User: A histidine on one helix of ribose 5-phosphate isomerase B, from Clostridia, is ringed by side chains from an antibody Fv. What holds it?

Target: MKIGFGNDHAARGEIRAELMEHLKSRGHEVVDFGYAGEGAADYPVYARKVAHAVLSGEVECGILVCGTGIGMSIAANKVHGIRCAVCPDAYSAEKAREHNNANMIAIGARVVGPESLKVIMDSYLGATYNPKYDHRIAQIAEIEQAGE

Starting Fv: VH: EVQLVESGAEVKKPGASVKVSCKASGYNFTNHLIHWVRQAPGQRLEWMGWISPDEGVTKYSQKFQDRVTITRDTSASTAYMELSSLRSEDTAIYYCARIIAVYGGMPSPNEDERNSYWGQGTLVTVSS VL: QSALTQPASVSGSPGQSITISCTGTSSDIGGRYSVSWFQQHPGKAPKLMLYDASKRPSGVSSRFSGSKSGNTASLTISGLQAEDEADYYCSSPYLLVSHVFGGGTKLTVL

Predicted complex (target, then binder):
Amino acid sequence: MKIGFGNDHAARGEIRAELMEHLKSRGHEVVDFGYAGEGAADYPVYARKVAHAVLSGEVECGILVCGTGIGMSIAANKVHGIRCAVCPDAYSAEKAREHNNANMIAIGARVVGPESLKVIMDSYLGATYNPKYDHRIAQIAEIEQAGE
Amino acid sequence: EVQLVESGAEVKKPGASVKVSCKASGYNFTNHLIHWVRQAPGQRLEWMGWISPDEGVTKYSQKFQDRVTITRDTSASTAYMELSSLRSEDTAIYYCARIIAVYGGMPSPNEDERNSYWGQGTLVTVSS
Amino acid sequence: QSALTQPASVSGSPGQSITISCTGTSSDIGGRYSVSWFQQHPGKAPKLMLYDASKRPSGVSSRFSGSKSGNTASLTISGLQAEDEADYYCSSPYLLVSHVFGGGTKLTVL
């Protein structure tokens, strides 16, 4: 699977490298959108980059990593067509795909340890959407189209 | 293996109602929307609405919303479309369909979910 | 709701390639929504030929191909055969699950 990876300063350095290497070890192709720099990062910039890559088809889904996942999820969800779920655990990650057809997830490097982050990502990527929920996904799209 | 089989042709008078059935087989009926699409002679395909068979939730096109009712019976794996206050311009072939939708998610592993399936069509003739 | 615009008819000779266009707006074809193409022979139900602009379902010949650019989608049939004579409809999902159909294009094989 081709995955867009984005992070803020809370997940820079060894943690972002470890997570991307895990995804590659599972046979995924990872496109790195950053942040690879030093110091503080403007997390909405990177959430937005991954979101647009998902919408254009450059990547099949997006994974965002910050301190809690909350800020990057909020930012990504401002991009029409994105359904980004904050996933604090493997069950939430599985259901984010299965029930809500999330095309992005956001996870928190300060919430859980690296091994739990890997399980969360694997649970999301291994799940299959159930189209019985299509009418609810359409209702989300209606909210976006209304421009509220 | 996925099949949608509709009820037989009908002849109706203006002002009457018609109810067309659509029996599904070869898949889990509750997992996919059933659409209704009509085609008047020599005219384009015209989407009428859908039903989510799991919850019975419906959506109707603005043109038909005052006259169409879509229902289902999950124990019979059957959807129904009822059109009321019929006029001569309602003379058409009425199709039920399971139409593919792609939402920018991972592709379904099932080939039958990467396709669309249509009933054979039900001719409804409205004549005075 | 906007209809998608297709030419009323196209024609070609056996062995040629033809292209049918489908033009919408930035709200449908030009946006993030999928485009599907259906073939309909007289007296028959429509058959899905392409989905997601260019993907073929199982059982559809590789002679059928598709693309999308801006607000316009295209269906191309190569190696035209007599049995390709049919009506062709484009469709774009409105709000992911509701559908807008084009007016249809009658393909005549000369």

Model: That is H135, which touches heavy-chain (HC) W50 and V57 and hydrogen-bonds to HC S52 and E55. The light chain (LC) lies against the same helix. All structures and outcomes here are computational predictions, untested by experiment. Numbering is sequential along each chain, and residues without HC or LC are the target's.

User: What happens with G to S at HC position 104 and S to N at LC position 98?

Model: Predicted affinity increases, and this variant becomes the baseline. In CDR-H3, the glycine only grazes the target, whereas serine rests against L55 and its backbone hydrogen-bonds to N103. LC 98 makes no lasting contact either way, so the serine is the likelier contributor.

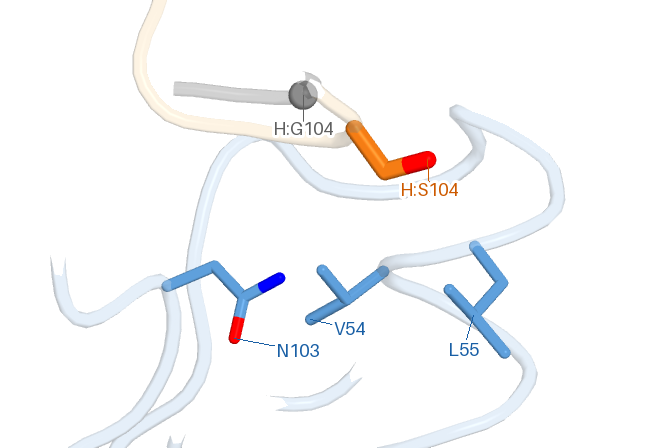
G to S at HC position 104 near V54, L55 and N103, with the old side chain gray, the new orange and target residues blue. Throughout, dashed lines are the polar contacts of just the one model drawn; the text follows the consensus of the predictions, so the two can differ.

User: What about S to F at HC position 104, E to L at HC 113 and V to H at LC 97?

Model: This is expected to be a much weaker binder. HC 104 loses both its L55 contact and its N103 bond. HC 113 still touches P131, and LC H97 gains a bond to the D134 backbone. The loop may be shifting, but no single change can be blamed.

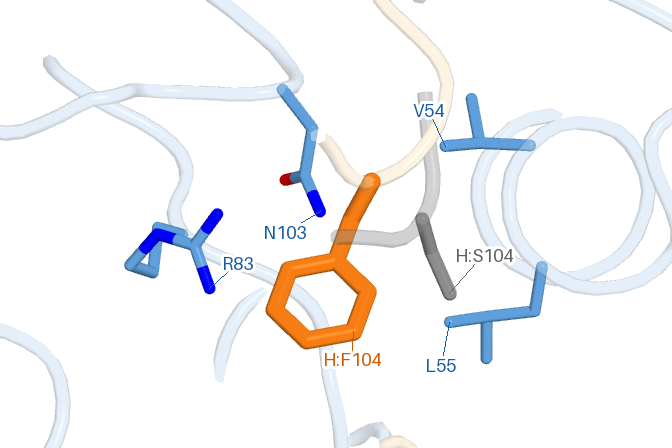
S to F at HC position 104, with V54, L55, R83 and N103.

User: And H to Y at HC position 32, S to M at HC 104 and G to N at HC 105?

Model: The calculation disfavors them. HC 32 stays on P131, but methionine merely brushes L55 and lacks the N103 bond, while HC 105 remains peripheral. Nothing evident replaces the lost contacts.

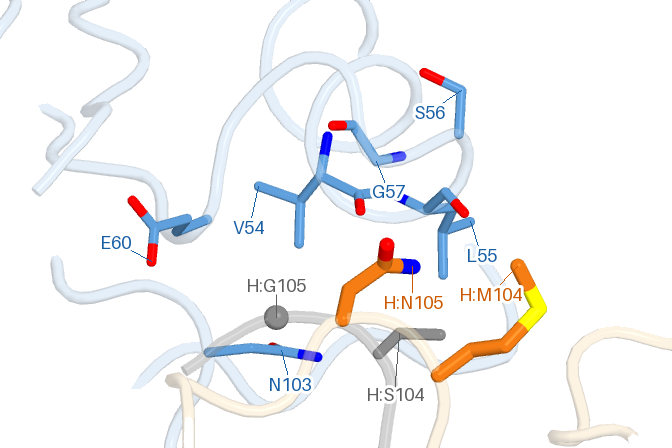
S to M at HC position 104 and G to N at HC 105, near V54, L55, E60 and N103.

User: Suppose the HC takes N to D at position 31, S to E at 52 and D to E at 54.

Model: That is predicted to destabilize the complex greatly. In the baseline, HC N31 and D54 hold K132 through a backbone bond and a salt bridge, and HC S52 bonds to H135. The variant has no reliably modelled placement, so its contacts are unknown. Crowding acidic side chains around HC E55 is one possible cause.

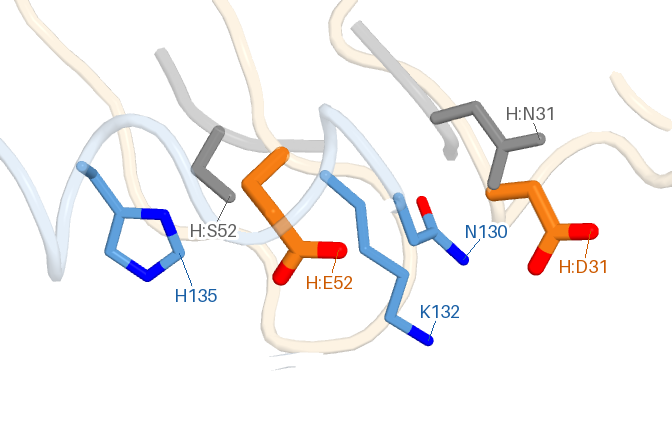
N to D at HC position 31 and S to E at HC 52, with N130, K132 and H135.

User: How do N to S at HC position 31 and S to G at HC 104 fare?

Model: Predicted affinity decreases. HC 31 keeps its K132 bond, which uses only backbone atoms. Glycine gives up the L55 and N103 contacts, again suggesting that a side chain at HC 104 helps seat the loop.

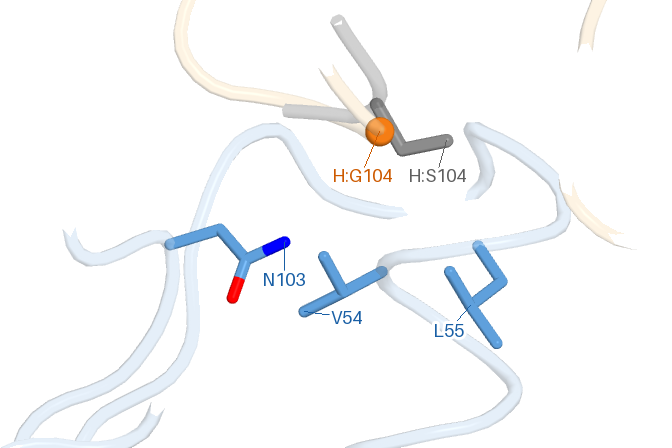
S to G at HC position 104, beside V54, L55 and N103.

User: What of N to Y at HC position 31, Y to S at HC 103 and G to H at HC 105?

Model: Together they are predicted to be deleterious. HC Y103 lies against Y129, D134 and I137 and hydrogen-bonds to D134; the short serine keeps none of this. The N103 bond goes too. HC Y31 adds contact with N130 and K132, and HC H105 with L55, apparently without compensating.

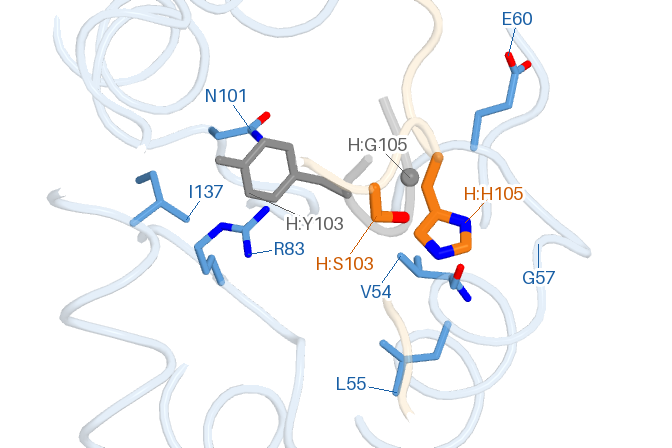
Y to S at HC position 103 and G to H at HC 105, with L55, R83, N101 and I137.

User: And P to R at HC position 107 with L to V at LC 96?

Model: A weaker binder is expected. Unlike proline, the arginine reaches M1 and the L125 backbone, but it brings positive charge close to R97, which may repel it. The shorter LC V96 keeps I137 and trades A141 for A138. HC 104 also loses its N103 bond.

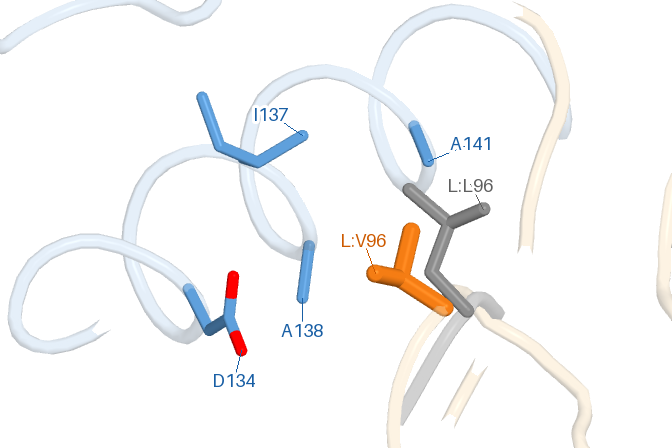
L to V at LC position 96, facing D134, I137, A138 and A141.

User: What do V to S at HC position 57 and R to F at LC 32 do?

Model: The pair is disfavored by the calculation. In CDR-L1, phenylalanine settles onto L55, H80 and G81, where arginine makes only glancing contact. But serine hardly reaches H135, and losing valine's nonpolar cover there may outweigh that gain.

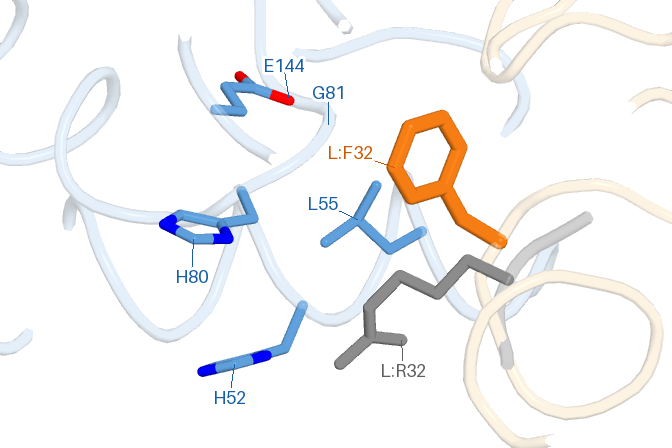
R to F at LC position 32, near H52, L55, H80 and G81.

User: How about S to F at HC position 104 with R to Y at LC 32?

Model: These are predicted to stabilize the complex, and they enter the baseline. This time HC F104 keeps the N103 bond and covers L55 and G81, so its fit seems to depend on the accompanying changes. LC Y32 meets H52, L55 and S56 and hydrogen-bonds to H52. Two rings now share the nonpolar L55, and HC Y103 gains a backbone bond to R83.

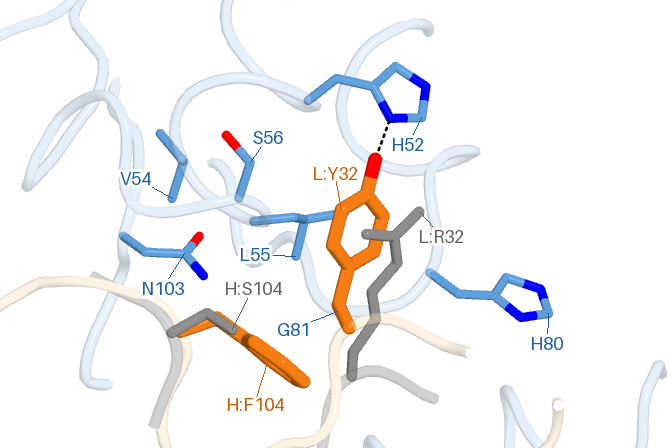
S to F at HC position 104 and R to Y at LC 32, around H52, L55, G81 and N103.

User: What follows from F to P at HC position 104 and L to G at LC 96?

Model: The predicted effect is about neutral, and the baseline stands. Proline lets go of G81 but retains L55 and the N103 bond, so a large ring appears dispensable. Glycine abandons I137 and A141, although HC Y103 picks up I137, perhaps offsetting this.

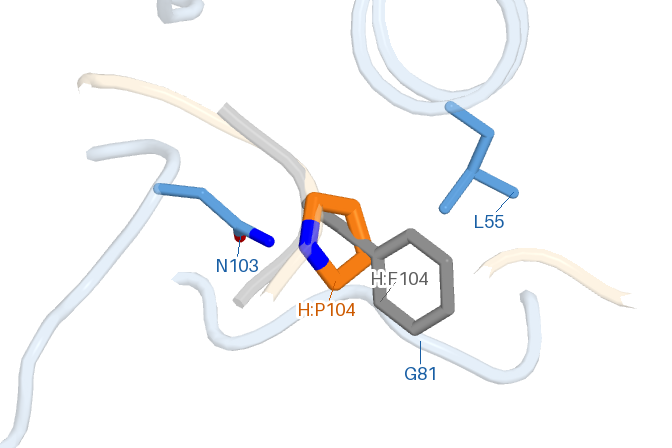
F to P at HC position 104, with L55, G81 and N103.

User: And G to A at HC position 105 with P to S at HC 109?

Model: Predicted affinity decreases sharply. HC 105 hardly contacts the target either way, and serine loses proline's contact with T128. So small a loss does not explain the drop. Glycine permits unusual backbone angles and proline restricts them, so loop shape may matter.

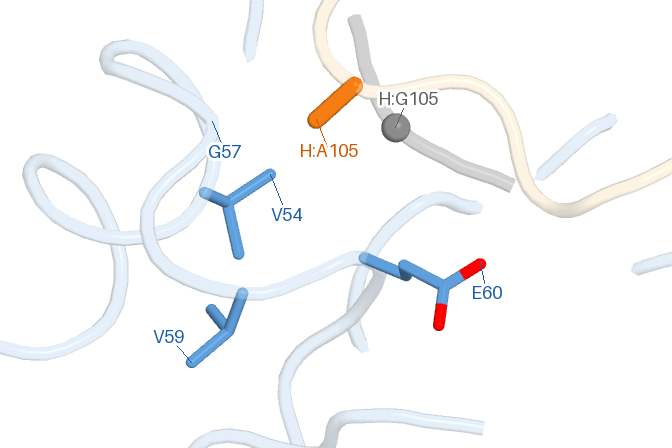
G to A at HC position 105, near V54, G57, V59 and E60.

User: Consider N to W at HC position 31, F to V at HC 104 and Y to L at LC 32.

Model: The variant is expected to bind more weakly. HC W31 keeps the K132 bond and adds N130, while HC V104 holds L55 and N103 and swaps G81 for V54. LC L32 retains only L55, lacking a hydroxyl for H52. That may contribute, as may HC M106 losing its contacts with M1 and E60.

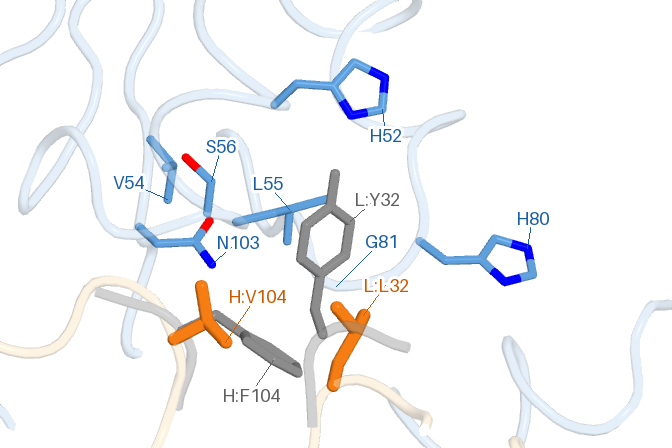
F to V at HC position 104 and Y to L at LC 32, around H52, V54, L55 and N103.

User: What about T to Q at HC position 30 and Y to L at HC 103?

Model: They are predicted to be deleterious. HC 30 only skims K132 in either form. Leucine preserves the R83 backbone bond and Y129 contact but loses N101 and D134, suggesting that this spot needs tyrosine's reach and polar tip.

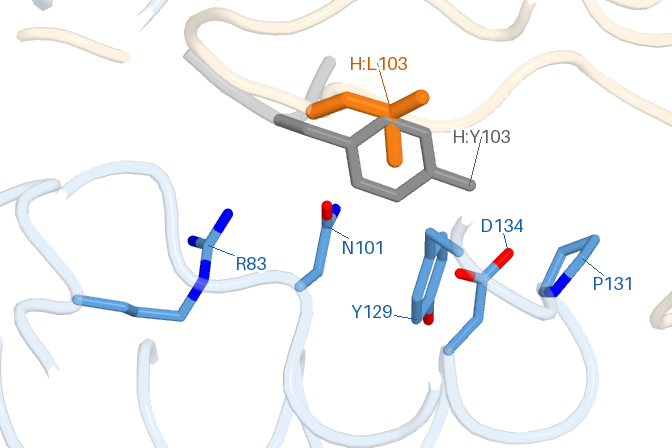
Y to L at HC position 103, among R83, N101, Y129 and D134.

User: And H to F at HC position 32, S to Y at HC 108 and P to E at LC 93?

Model: Predicted affinity increases, making this the baseline. HC 32 remains on P131, and the other two positions have no persistent target contact before or after. The effect may be indirect: LC Y33 now hydrogen-bonds to Q145 and LC Y94 to the G81 backbone, while LC L95 and L96 shed some contacts. Removing the proline could reshape CDR-L3, though that change is not isolated.

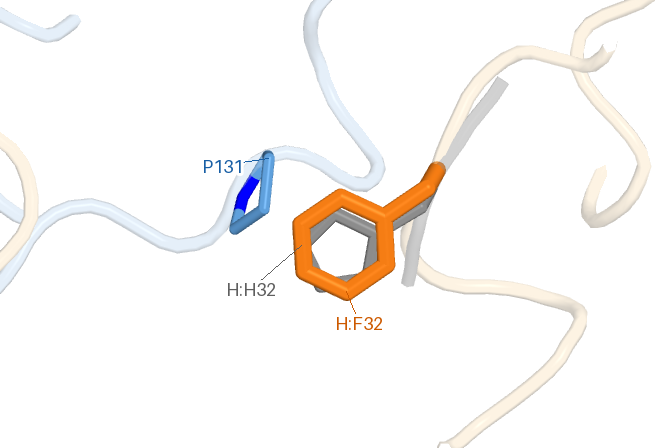
H to F at HC position 32, against P131.

User: Which design comes out best overall?

Model: That one, which is expected to be a much stronger binder than the start and has a confidently modelled interface. It carries HC F32, F104 and Y108 with LC Y32, E93 and N98.

Final Fv: VH: EVQLVESGAEVKKPGASVKVSCKASGYNFTNFLIHWVRQAPGQRLEWMGWISPDEGVTKYSQKFQDRVTITRDTSASTAYMELSSLRSEDTAIYYCARIIAVYFGMPYPNEDERNSYWGQGTLVTVSS VL: QSALTQPASVSGSPGQSITISCTGTSSDIGGYYSVSWFQQHPGKAPKLMLYDASKRPSGVSSRFSGSKSGNTASLTISGLQAEDEADYYCSSEYLLVNHVFGGGTKLTVL

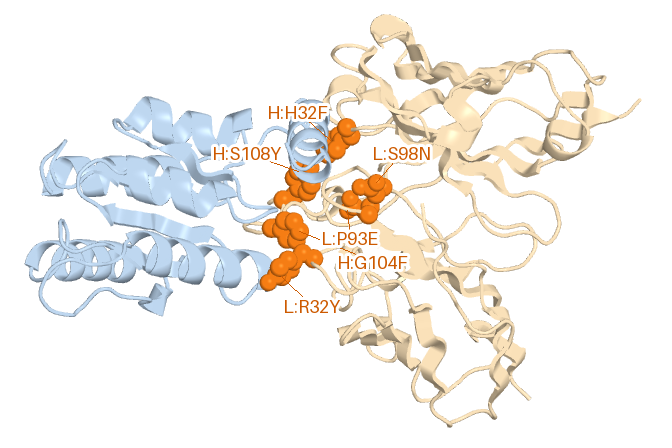
The final complex, with the target pale blue, the binder pale orange and side chains that differ from the start as orange spheres.

User: So what does this target want from a binder?

Model: The predictions favor enclosing H135 with nonpolar HC W50 and V57 and hydrogen-bonding HC S52 and E55. Around it, HC D54, E55 and K59 offer opposite charges to K132, R136 and E142. They also favor tyrosine at HC 103 for D134, and an HC 104 residue, such as phenylalanine, that covers L55 while its backbone bonds to N103. HC M106 supplies a long nonpolar side chain near M1 and Y124. On the LC, Y32 suits H52 and L55, while Y33 and Y94 provide hydrogen bonds to Q145 and E144.

The cautions come from combined changes, so they are tentative. The calculations disfavor shrinking HC 57 or 103, adding acidic bulk near H135, placing positive charge beside R97, and replacing HC G105 and P109.